# Designing an antibody against an anti-sigma factor antagonist

The target is an anti-sigma factor antagonist from Bacillaceae, or possibly one domain of it. The site spans its N-terminal strands, the adjoining loops and a neighboring helical surface. The binder is an antibody Fv, with residues numbered sequentially along each chain. Every structure and binding effect described here is a computational prediction, not a measurement.

Target sequence: MIQLSYSISGEHIVIQLSGDLDIESTELIEQELIPMLEKYQSIRLDFEKVLFVDSSGIGILMFLVQTLQEQNKEITICNVTAEVMEVLKLLQIPEILGESIFA

Starting design: VH: EVQLVQSGAEVKKPGSSVKVSCKASGGTFSKSVISWVRQAPGQGLEWMGVIDTSLGTTNYAQKFQGRVTITADESTSTAYMELSSLRSEDTAVYYCARSDDTPLYIEYWGQGTLVTVSS VL: NFMLTQPHSVSESPGKTVTISCTRSSGSNIEMNVQWYQQRPGSAPTTVIYENDKRPSGVPDRFSGSIDSSSNSASLTISGLKTEDEADYYCQSDDVLKDILVFGGGTKLTVL

Modelled complex:
Amino acid sequence: MIQLSYSISGEHIVIQLSGDLDIESTELIEQELIPMLEKYQSIRLDFEKVLFVDSSGIGILMFLVQTLQEQNKEITICNVTAEVMEVLKLLQIPEILGESIFA
Amino acid sequence: EVQLVQSGAEVKKPGSSVKVSCKASGGTFSKSVISWVRQAPGQGLEWMGVIDTSLGTTNYAQKFQGRVTITADESTSTAYMELSSLRSEDTAVYYCARSDDTPLYIEYWGQGTLVTVSS
Amino acid sequence: NFMLTQPHSVSESPGKTVTISCTRSSGSNIEMNVQWYQQRPGSAPTTVIYENDKRPSGVPDRFSGSIDSSSNSASLTISGLKTEDEADYYCQSDDVLKDILVFGGGTKLTVL
Repeated sequence: MIQLSYSISGEHIVIQLSGDLDIESTELIEQELIPMLEKYQSIRLDFEKVLFVDSSGIGILMFLVQTLQEQNKEITICNVTAEVMEVLKLLQIPEILGESIFA
Repeated sequence: EVQLVQSGAEVKKPGSSVKVSCKASGGTFSKSVISWVRQAPGQGLEWMGVIDTSLGTTNYAQKFQGRVTITADESTSTAYMELSSLRSEDTAVYYCARSDDTPLYIEYWGQGTLVTVSS
Repeated sequence: NFMLTQPHSVSESPGKTVTISCTRSSGSNIEMNVQWYQQRPGSAPTTVIYENDKRPSGVPDRFSGSIDSSSNSASLTISGLKTEDEADYYCQSDDVLKDILVFGGGTKLTVL
């Protein structure tokens, strides 16, 4: 189960995700996180505490990023662990979402 | 150092309005987030609402919706809270409360303004 | 809407340690972001902890904050109690979806 916390500075919000990004993350992302982000123009997702991702979690991540990009928002992902980044790279996620999103 | 200096105590009659000022010094006022918090005698802190000066937006607690107006004047670095249709239960100390760049918490508190509502 | 619940009062002797709890009324996958304010009699509040465990400049390190996600709670811990610590303490969090701040009911700390 994933948890989130946030910090806000002006139109910028940093979201820290903690735990596992999997199918159980869907409700939090779709029903809570995406509505929360509507008023911010700049979003940073901090993956420092994301320990595990599976195919469902990657799908949810892609949906989140693409939704924010369709709203013309600036979105970045930082502090991805080596283990998680390996999984993302195997599925070519940085290429699909844009390598500049990953800091 | 950021400081918040509020206008002086007021005595008001029921049904009237009060407007409390909060002058800020220090920091960048155009990035500040100003909340208003009141405290009735012997009671706890009650959040009333907020203005985000960078976004130009306000939000009010449901209890005060329709009676409270929060504004800011960047040229004087001053925020205002106006409470209308005053009742005796509005007797309280009113605090302005500021943070730089975030609506999530308060970094600086004004000294408080006592508003007494009595006939 | 959620509520923050604090004990009405706590007391402890000088030199000892006290912990004041703050419990959020409903669980959430959004972690608590808790601030603590000290209010001495007749004075405005001052911030002693922000963002769960951070101290503003000038606040002694004997003040500490923590959260416990499993119990949906936050704690203010004051070690080495001094008589000047006698005050009311309020926790505060936010509901980011509603853009509101929420205060606890306050805890009166007595130093005996």

At the start, light-chain Asn29 and Glu31 in CDR-L1 form backbone hydrogen bonds with target Leu4. CDR-L3 covers target Tyr6 and Met36 and makes a salt bridge to Lys39, while CDR-H3 lies along the target from Tyr6 to Gly10. Each round mutates the best design so far, called the incumbent.

## The heavy-chain loops around target Gly10

Round 1 makes heavy-chain Leu55Arg, and the predicted outcome for engagement is essentially no change. Leucine in this CDR-H2 position rests against target Glu11, whereas arginine only grazes target Gly10, Glu11 and Lys39. Opposite charges are close, yet no salt bridge forms. The starting design remains the incumbent.

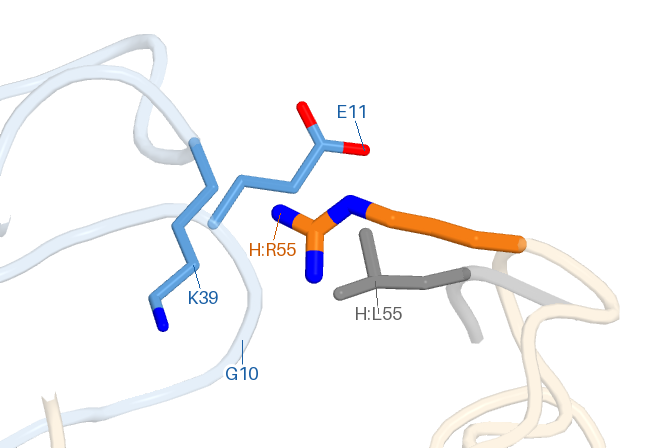
Heavy-chain Leu55Arg, with the old side chain gray, the new one orange, and target Gly10, Glu11 and Lys39 blue. The close-ups each come from a single predicted structure, whose polar contacts are dashed; a bond that most other predictions lack is treated as absent in the text.

Round 2 combines heavy-chain Thr102Ile/Pro103Ser with light-chain Asn29Ile. Against the incumbent, the prediction is far worse. The threonine and asparagine hydrogen-bond to the backbone of target Ile8 and Ile2, respectively, and the proline lies against Ile8. Isoleucine side chains cannot make such bonds, which may contribute, but the variant cannot be placed reliably and no single mutation can be blamed. All are discarded.

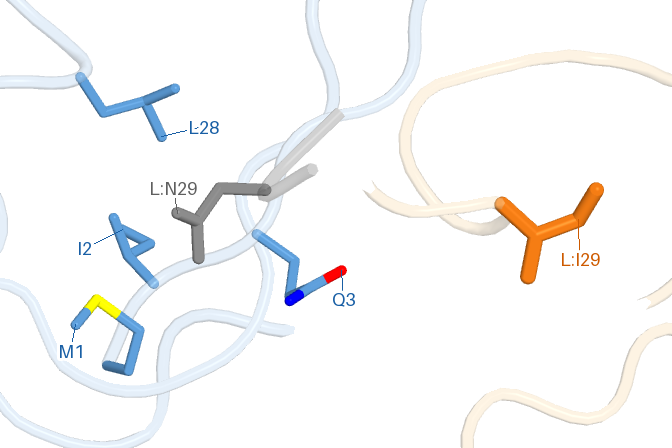
Light-chain Asn29Ile, laid onto the earlier pose, with target Met1, Ile2, Gln3 and Leu28.

Carrying heavy-chain Leu55Arg/Tyr105Arg and light-chain Val96Ile, the round 3 binder is expected to attach more firmly. Heavy-chain Arg55 now hydrogen-bonds to the backbone of target Gly10 and leans on Tyr40, while heavy-chain position 105 has no stable contact before or after. Light-chain Ile96 keeps valine's contacts with target Tyr6 and Met36, bringing an extra carbon to this hydrophobic surface.

Next door, light-chain Leu97 gains target Leu4, Leu28 and Glu32, although CDR-H3 gives up hydrogen bonds to target Ile8 and Gly10. Broader CDR-L3 packing plausibly outweighs that loss, but the credit belongs to the combination, which becomes the incumbent.

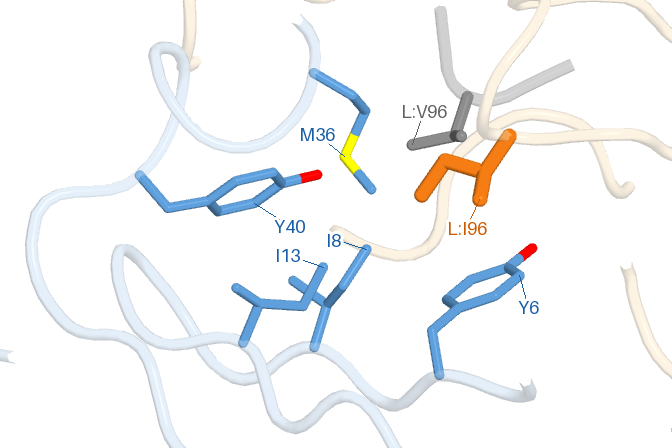
Light-chain Val96Ile with target Tyr6, Ile8, Ile13, Met36 and Tyr40.

In the round 4 calculation, heavy-chain Asp101Gly appears to compromise binding. The CDR-H3 aspartate only brushes target Ile8 and Gly10, and glycine restores a backbone hydrogen bond to Gly10. However, light-chain Leu97 loses target Leu4, Leu28 and Leu33. A more flexible loop may shift the binder at the expense of that packing, and the aspartate stays.

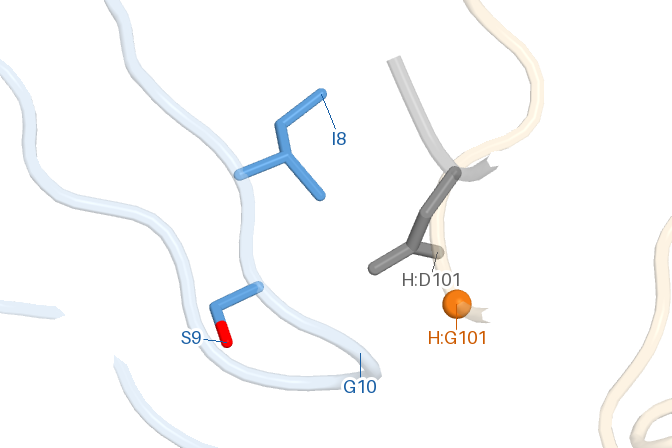
Heavy-chain Asp101Gly beside target Ile8, Ser9 and Gly10.

## The light-chain loops at target Lys39 and Gln3

When light-chain Asp99Ile is modeled in round 5, the complex is greatly destabilized. The CDR-L3 aspartate forms a salt bridge with target Lys39, while isoleucine finds no lasting partner. The likely cost is a charge pair lost without compensation, and the mutation is dropped.

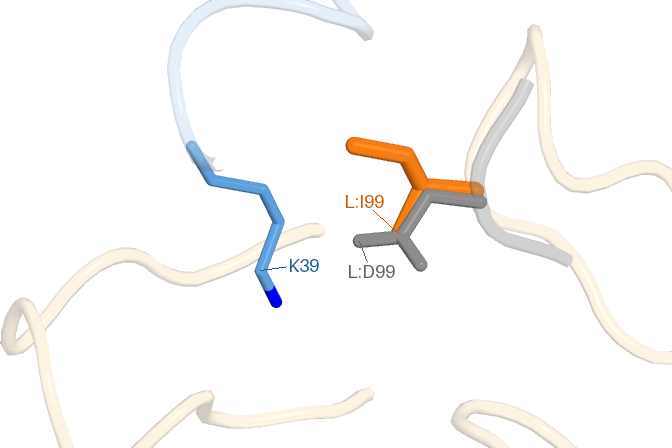
Light-chain Asp99Ile near target Lys39.

Round 6 makes light-chain Ser28Asp, and the predicted outcome is a large loss. Either residue merely skims target Gln3, so the local contact explains little. Elsewhere, light-chain Leu97 loses target Leu4 and Leu28, and light-chain Lys98 loses a salt bridge with target Glu32. New packing by heavy-chain Leu104 on target Tyr6 and Ile8 apparently cannot compensate. Serine is retained.

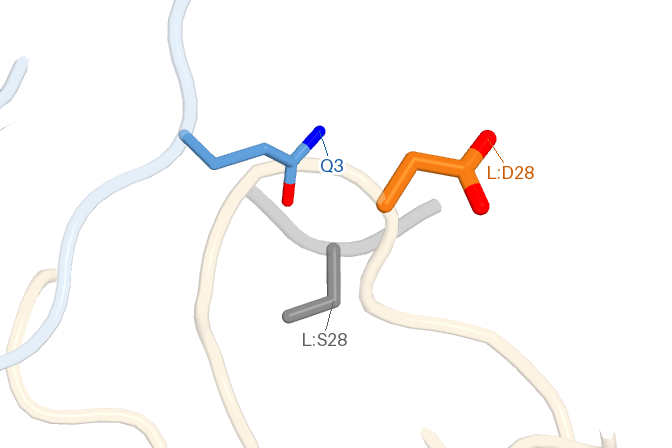
Light-chain Ser28Asp beside target Gln3.

Round 7 joins heavy-chain Arg55Leu to light-chain Ser28Gly/Asp99Glu and is computed to be worse than the incumbent. Glutamate preserves the salt bridge to target Lys39, and glycine stays marginally in touch with target Gln3. Leucine, however, surrenders arginine's contacts with target Gly10 and Tyr40, while CDR-L3 loses packing on target Leu28 and its salt bridge to Glu32. The causes cannot be separated, and the set is rejected.

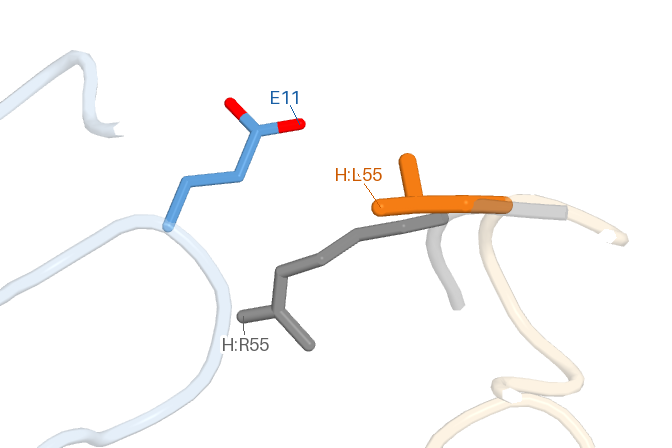
Heavy-chain Arg55Leu near target Glu11, with the old binder laid onto the new pose.

## CDR-H2 and the target loops

With heavy-chain Ser54Ile/Arg55Phe/Asp101Glu, the round 8 binder is predicted to attach about equally firmly. Isoleucine reaches target Gly10, phenylalanine lies against target Glu11, Lys39 and Tyr40, and the glutamate backbone hydrogen-bonds with Gly10. Meanwhile, light-chain Leu97 leaves target Leu4, Leu28 and Leu33. Heavy-chain gains seem to cancel light-chain losses, so the incumbent stands.

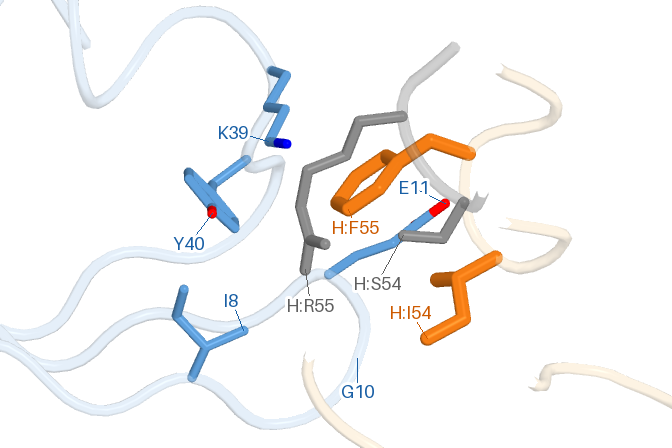
Heavy-chain Ser54Ile/Arg55Phe with target Ile8, Gly10, Glu11, Lys39 and Tyr40.

In round 9, heavy-chain Arg55Tyr/Asp101Gly with light-chain Glu31Tyr appears to compromise modeled binding severely. Heavy-chain Tyr55 hydrogen-bonds to target Glu11 in place of Gly10. Light-chain Tyr31 keeps the backbone bond to target Leu4 and adds contact with Gln3, but light-chain Leu97 loses target Leu28. The glycine is already unfavorable alone, though these modest contact changes hardly explain so large a drop. None is kept.

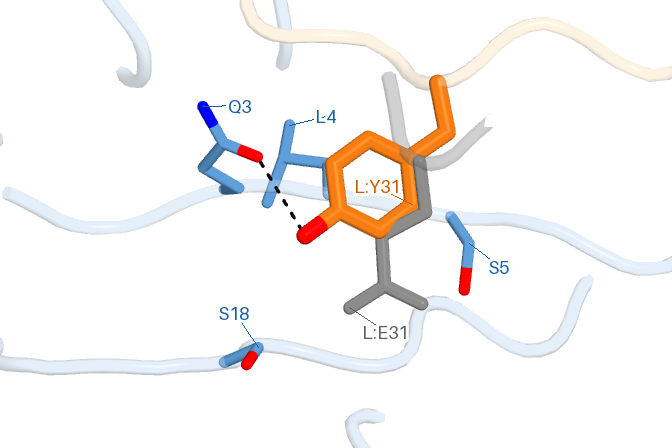
Light-chain Glu31Tyr with target Gln3, Leu4, Ser5 and Ser18.

Modeling heavy-chain Arg55Ser in round 10 gives a less stable complex. Serine is probably too short to reach target Gly10 and Tyr40, and it makes no persistent contact. Light-chain Leu97 also loses target Leu4, Leu28 and Leu33, suggesting that a CDR-H2 contact can help seat the other chain. Arginine stays.

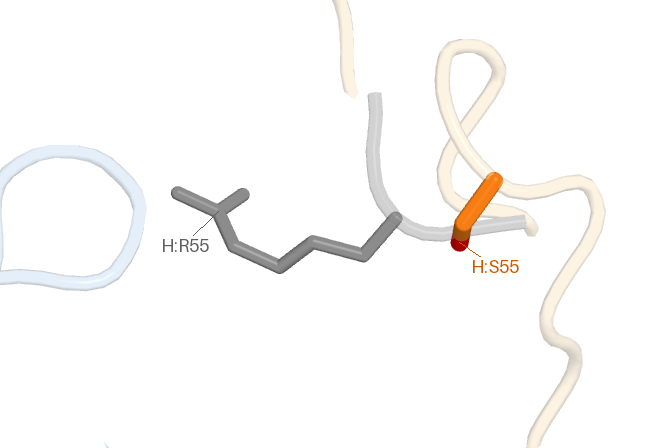
Heavy-chain Arg55Ser, with the old binder laid onto the new pose and no target residue close enough to draw.

## The target strand and the rim near Lys39

Round 11 makes light-chain Ile30Val, and the predicted outcome is an improvement. Both residues sit against target Leu4 and Tyr6, so the contacts alone do not explain it. Valine keeps the branched hydrophobic shape with one carbon fewer, and may fit more comfortably where CDR-L1 pairs with the target strand. This variant becomes the incumbent.

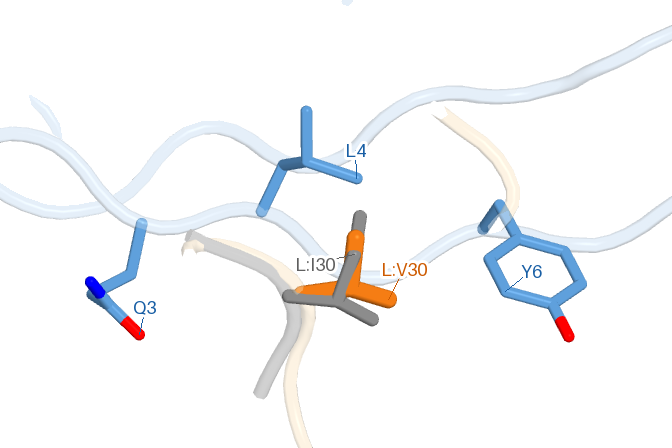
Light-chain Ile30Val with target Gln3, Leu4 and Tyr6.

Round 12 repeats light-chain Asp99Ile, which is predicted to be worse than the new incumbent. Its salt bridge to target Lys39 again disappears. Heavy-chain Asp52 takes over that pairing, but heavy-chain Arg55 slips off target Tyr40, so the compensation seems incomplete. The aspartate is retained.

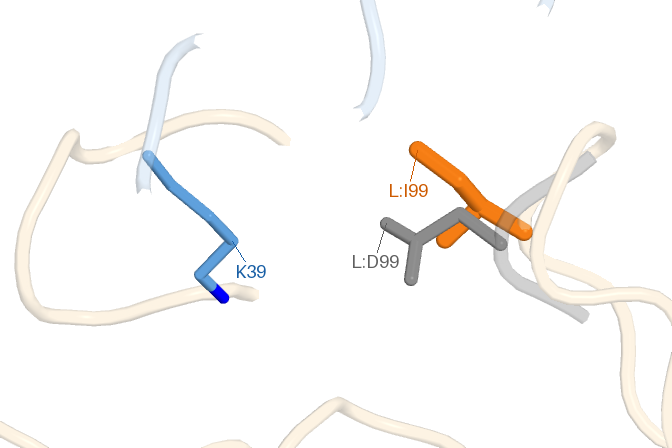
Light-chain Asp99Ile and target Lys39.

Carrying heavy-chain Thr102Asn and light-chain Pro56Phe/Asp99Ile, the round 13 binder is expected to attach less firmly. Asparagine only brushes target Tyr6 and Ile8, and light-chain position 56 in CDR-L2 has no stable contact with either side chain. Little appears to offset the lost salt bridge to target Lys39 or the departure of heavy-chain Arg55 from target Tyr40. The incumbent is unchanged.

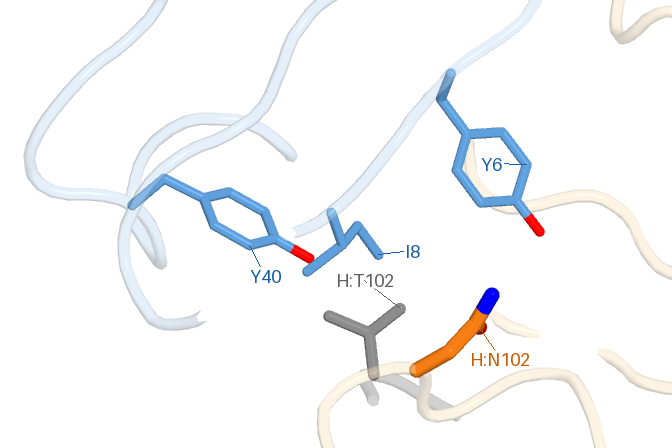
Heavy-chain Thr102Asn with target Tyr6, Ile8 and Tyr40.

By the round 14 calculation, heavy-chain Gly56Asp appears roughly neutral. Neither residue engages the target consistently, so the added charge probably faces solvent. It is not carried forward.

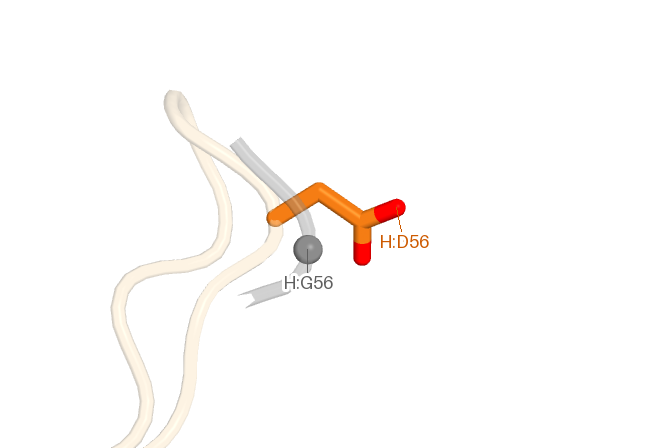
Heavy-chain Gly56Asp, with no target residue close enough to draw.

When heavy-chain Val33Ala/Thr53Ile and light-chain Asp99Ile are modeled in round 15, the complex is stabilized. None of the new side chains holds a lasting target contact, and the light-chain salt bridge to target Lys39 is gone. The gains lie elsewhere: heavy-chain Thr57 meets target Lys39, heavy-chain Thr102 settles against target Tyr6, and heavy-chain Arg105 hydrogen-bonds to that tyrosine. Hydrogen bonds from heavy-chain Arg55 to the target Lys39 backbone and from light-chain Asn33 to target Tyr6 are lost.

Because light-chain Asp99Ile is unfavorable alone, the heavy-chain mutations presumably reshape their loops enough to outweigh or remove its cost. Their separate roles are unresolved, and all three enter the incumbent.

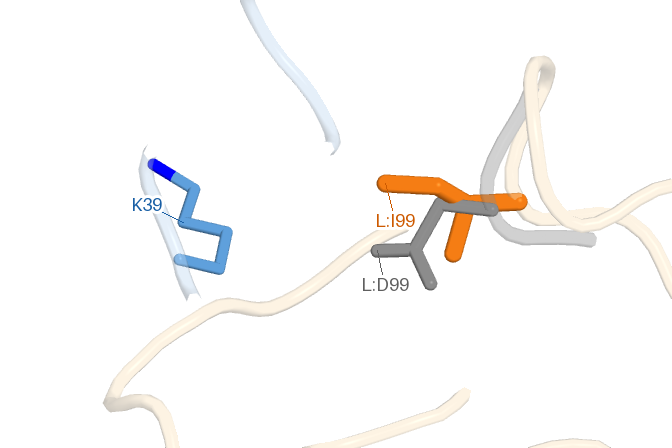
Light-chain Asp99Ile shown with target Lys39.

## The surface around target Tyr6 and Met36

Round 16 combines heavy-chain Thr102Tyr with light-chain Ser28Arg/Ile96Gly, and the predicted outcome is a large loss. No dependable arrangement of the complex emerges, so only the old contacts offer clues. Glycine removes the side chain that covers target Tyr6 and Met36, tyrosine may crowd Tyr6, and arginine adds bulk and charge near target Gln3. Any could contribute, and the set is discarded.

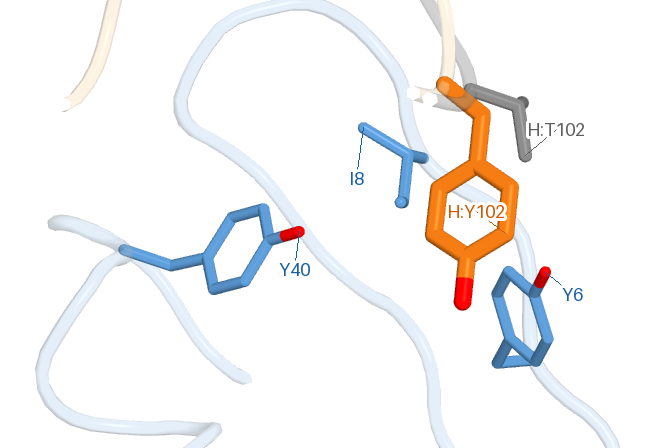
Heavy-chain Thr102Tyr, laid onto the earlier pose, with target Tyr6, Ile8 and Tyr40.

Round 17 sets light-chain Ile96Tyr against the incumbent, and the prediction is far worse. Tyrosine retains target Tyr6 and Met36, reaches Ile8 and hydrogen-bonds to Tyr40. Yet light-chain Val30 loses its packing against target Leu4, as does light-chain Asp94 against target Tyr6. The larger ring may gain its own contacts by prying other residues away, and isoleucine stays.

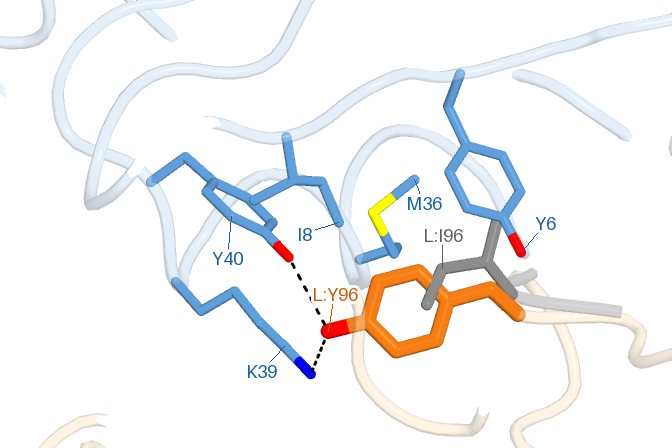
Light-chain Ile96Tyr with target Tyr6, Ile8, Met36, Lys39 and Tyr40.

## The interface as a whole

The best design is the round 15 incumbent, predicted to bind far better than the start, with a confidently modeled interface. It carries heavy-chain Val33Ala/Thr53Ile/Leu55Arg/Tyr105Arg and light-chain Ile30Val/Val96Ile/Asp99Ile.

Final design: VH: EVQLVQSGAEVKKPGSSVKVSCKASGGTFSKSAISWVRQAPGQGLEWMGVIDISRGTTNYAQKFQGRVTITADESTSTAYMELSSLRSEDTAVYYCARSDDTPLRIEYWGQGTLVTVSS VL: NFMLTQPHSVSESPGKTVTISCTRSSGSNVEMNVQWYQQRPGSAPTTVIYENDKRPSGVPDRFSGSIDSSSNSASLTISGLKTEDEADYYCQSDDILKIILVFGGGTKLTVL

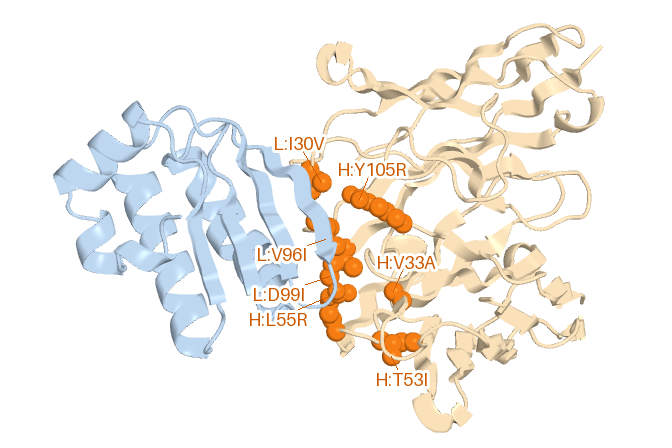
The final complex, with the target pale blue, the binder pale orange and side chains that differ from the start as orange spheres.

The predictions favor a binder that pairs with the target backbone at Leu4 through light-chain Asn29 and Glu31, then covers the adjoining hydrophobic surface with aliphatic side chains. Light-chain Val30 suits target Leu4 and Tyr6, light-chain Ile96 suits target Tyr6 and Met36, and light-chain Leu97 spans target Leu4, Leu28, Leu33 and Met36.

Polar contacts surround this core. Light-chain Asp94 and heavy-chain Arg105 hydrogen-bond to target Tyr6, and light-chain Lys98 pairs with target Glu32. Heavy-chain position 55 favors a side chain that reaches target Tyr40, as arginine does. Light-chain position 99 favors aspartate for target Lys39, with isoleucine succeeding only alongside heavy-chain Val33Ala/Thr53Ile.

The predictions disfavor aspartate at light-chain 28, tyrosine at light-chain 96, serine at heavy-chain 55 and glycine at heavy-chain 101. More generally, they argue against gaining a local contact at the expense of the light chain's hydrophobic packing.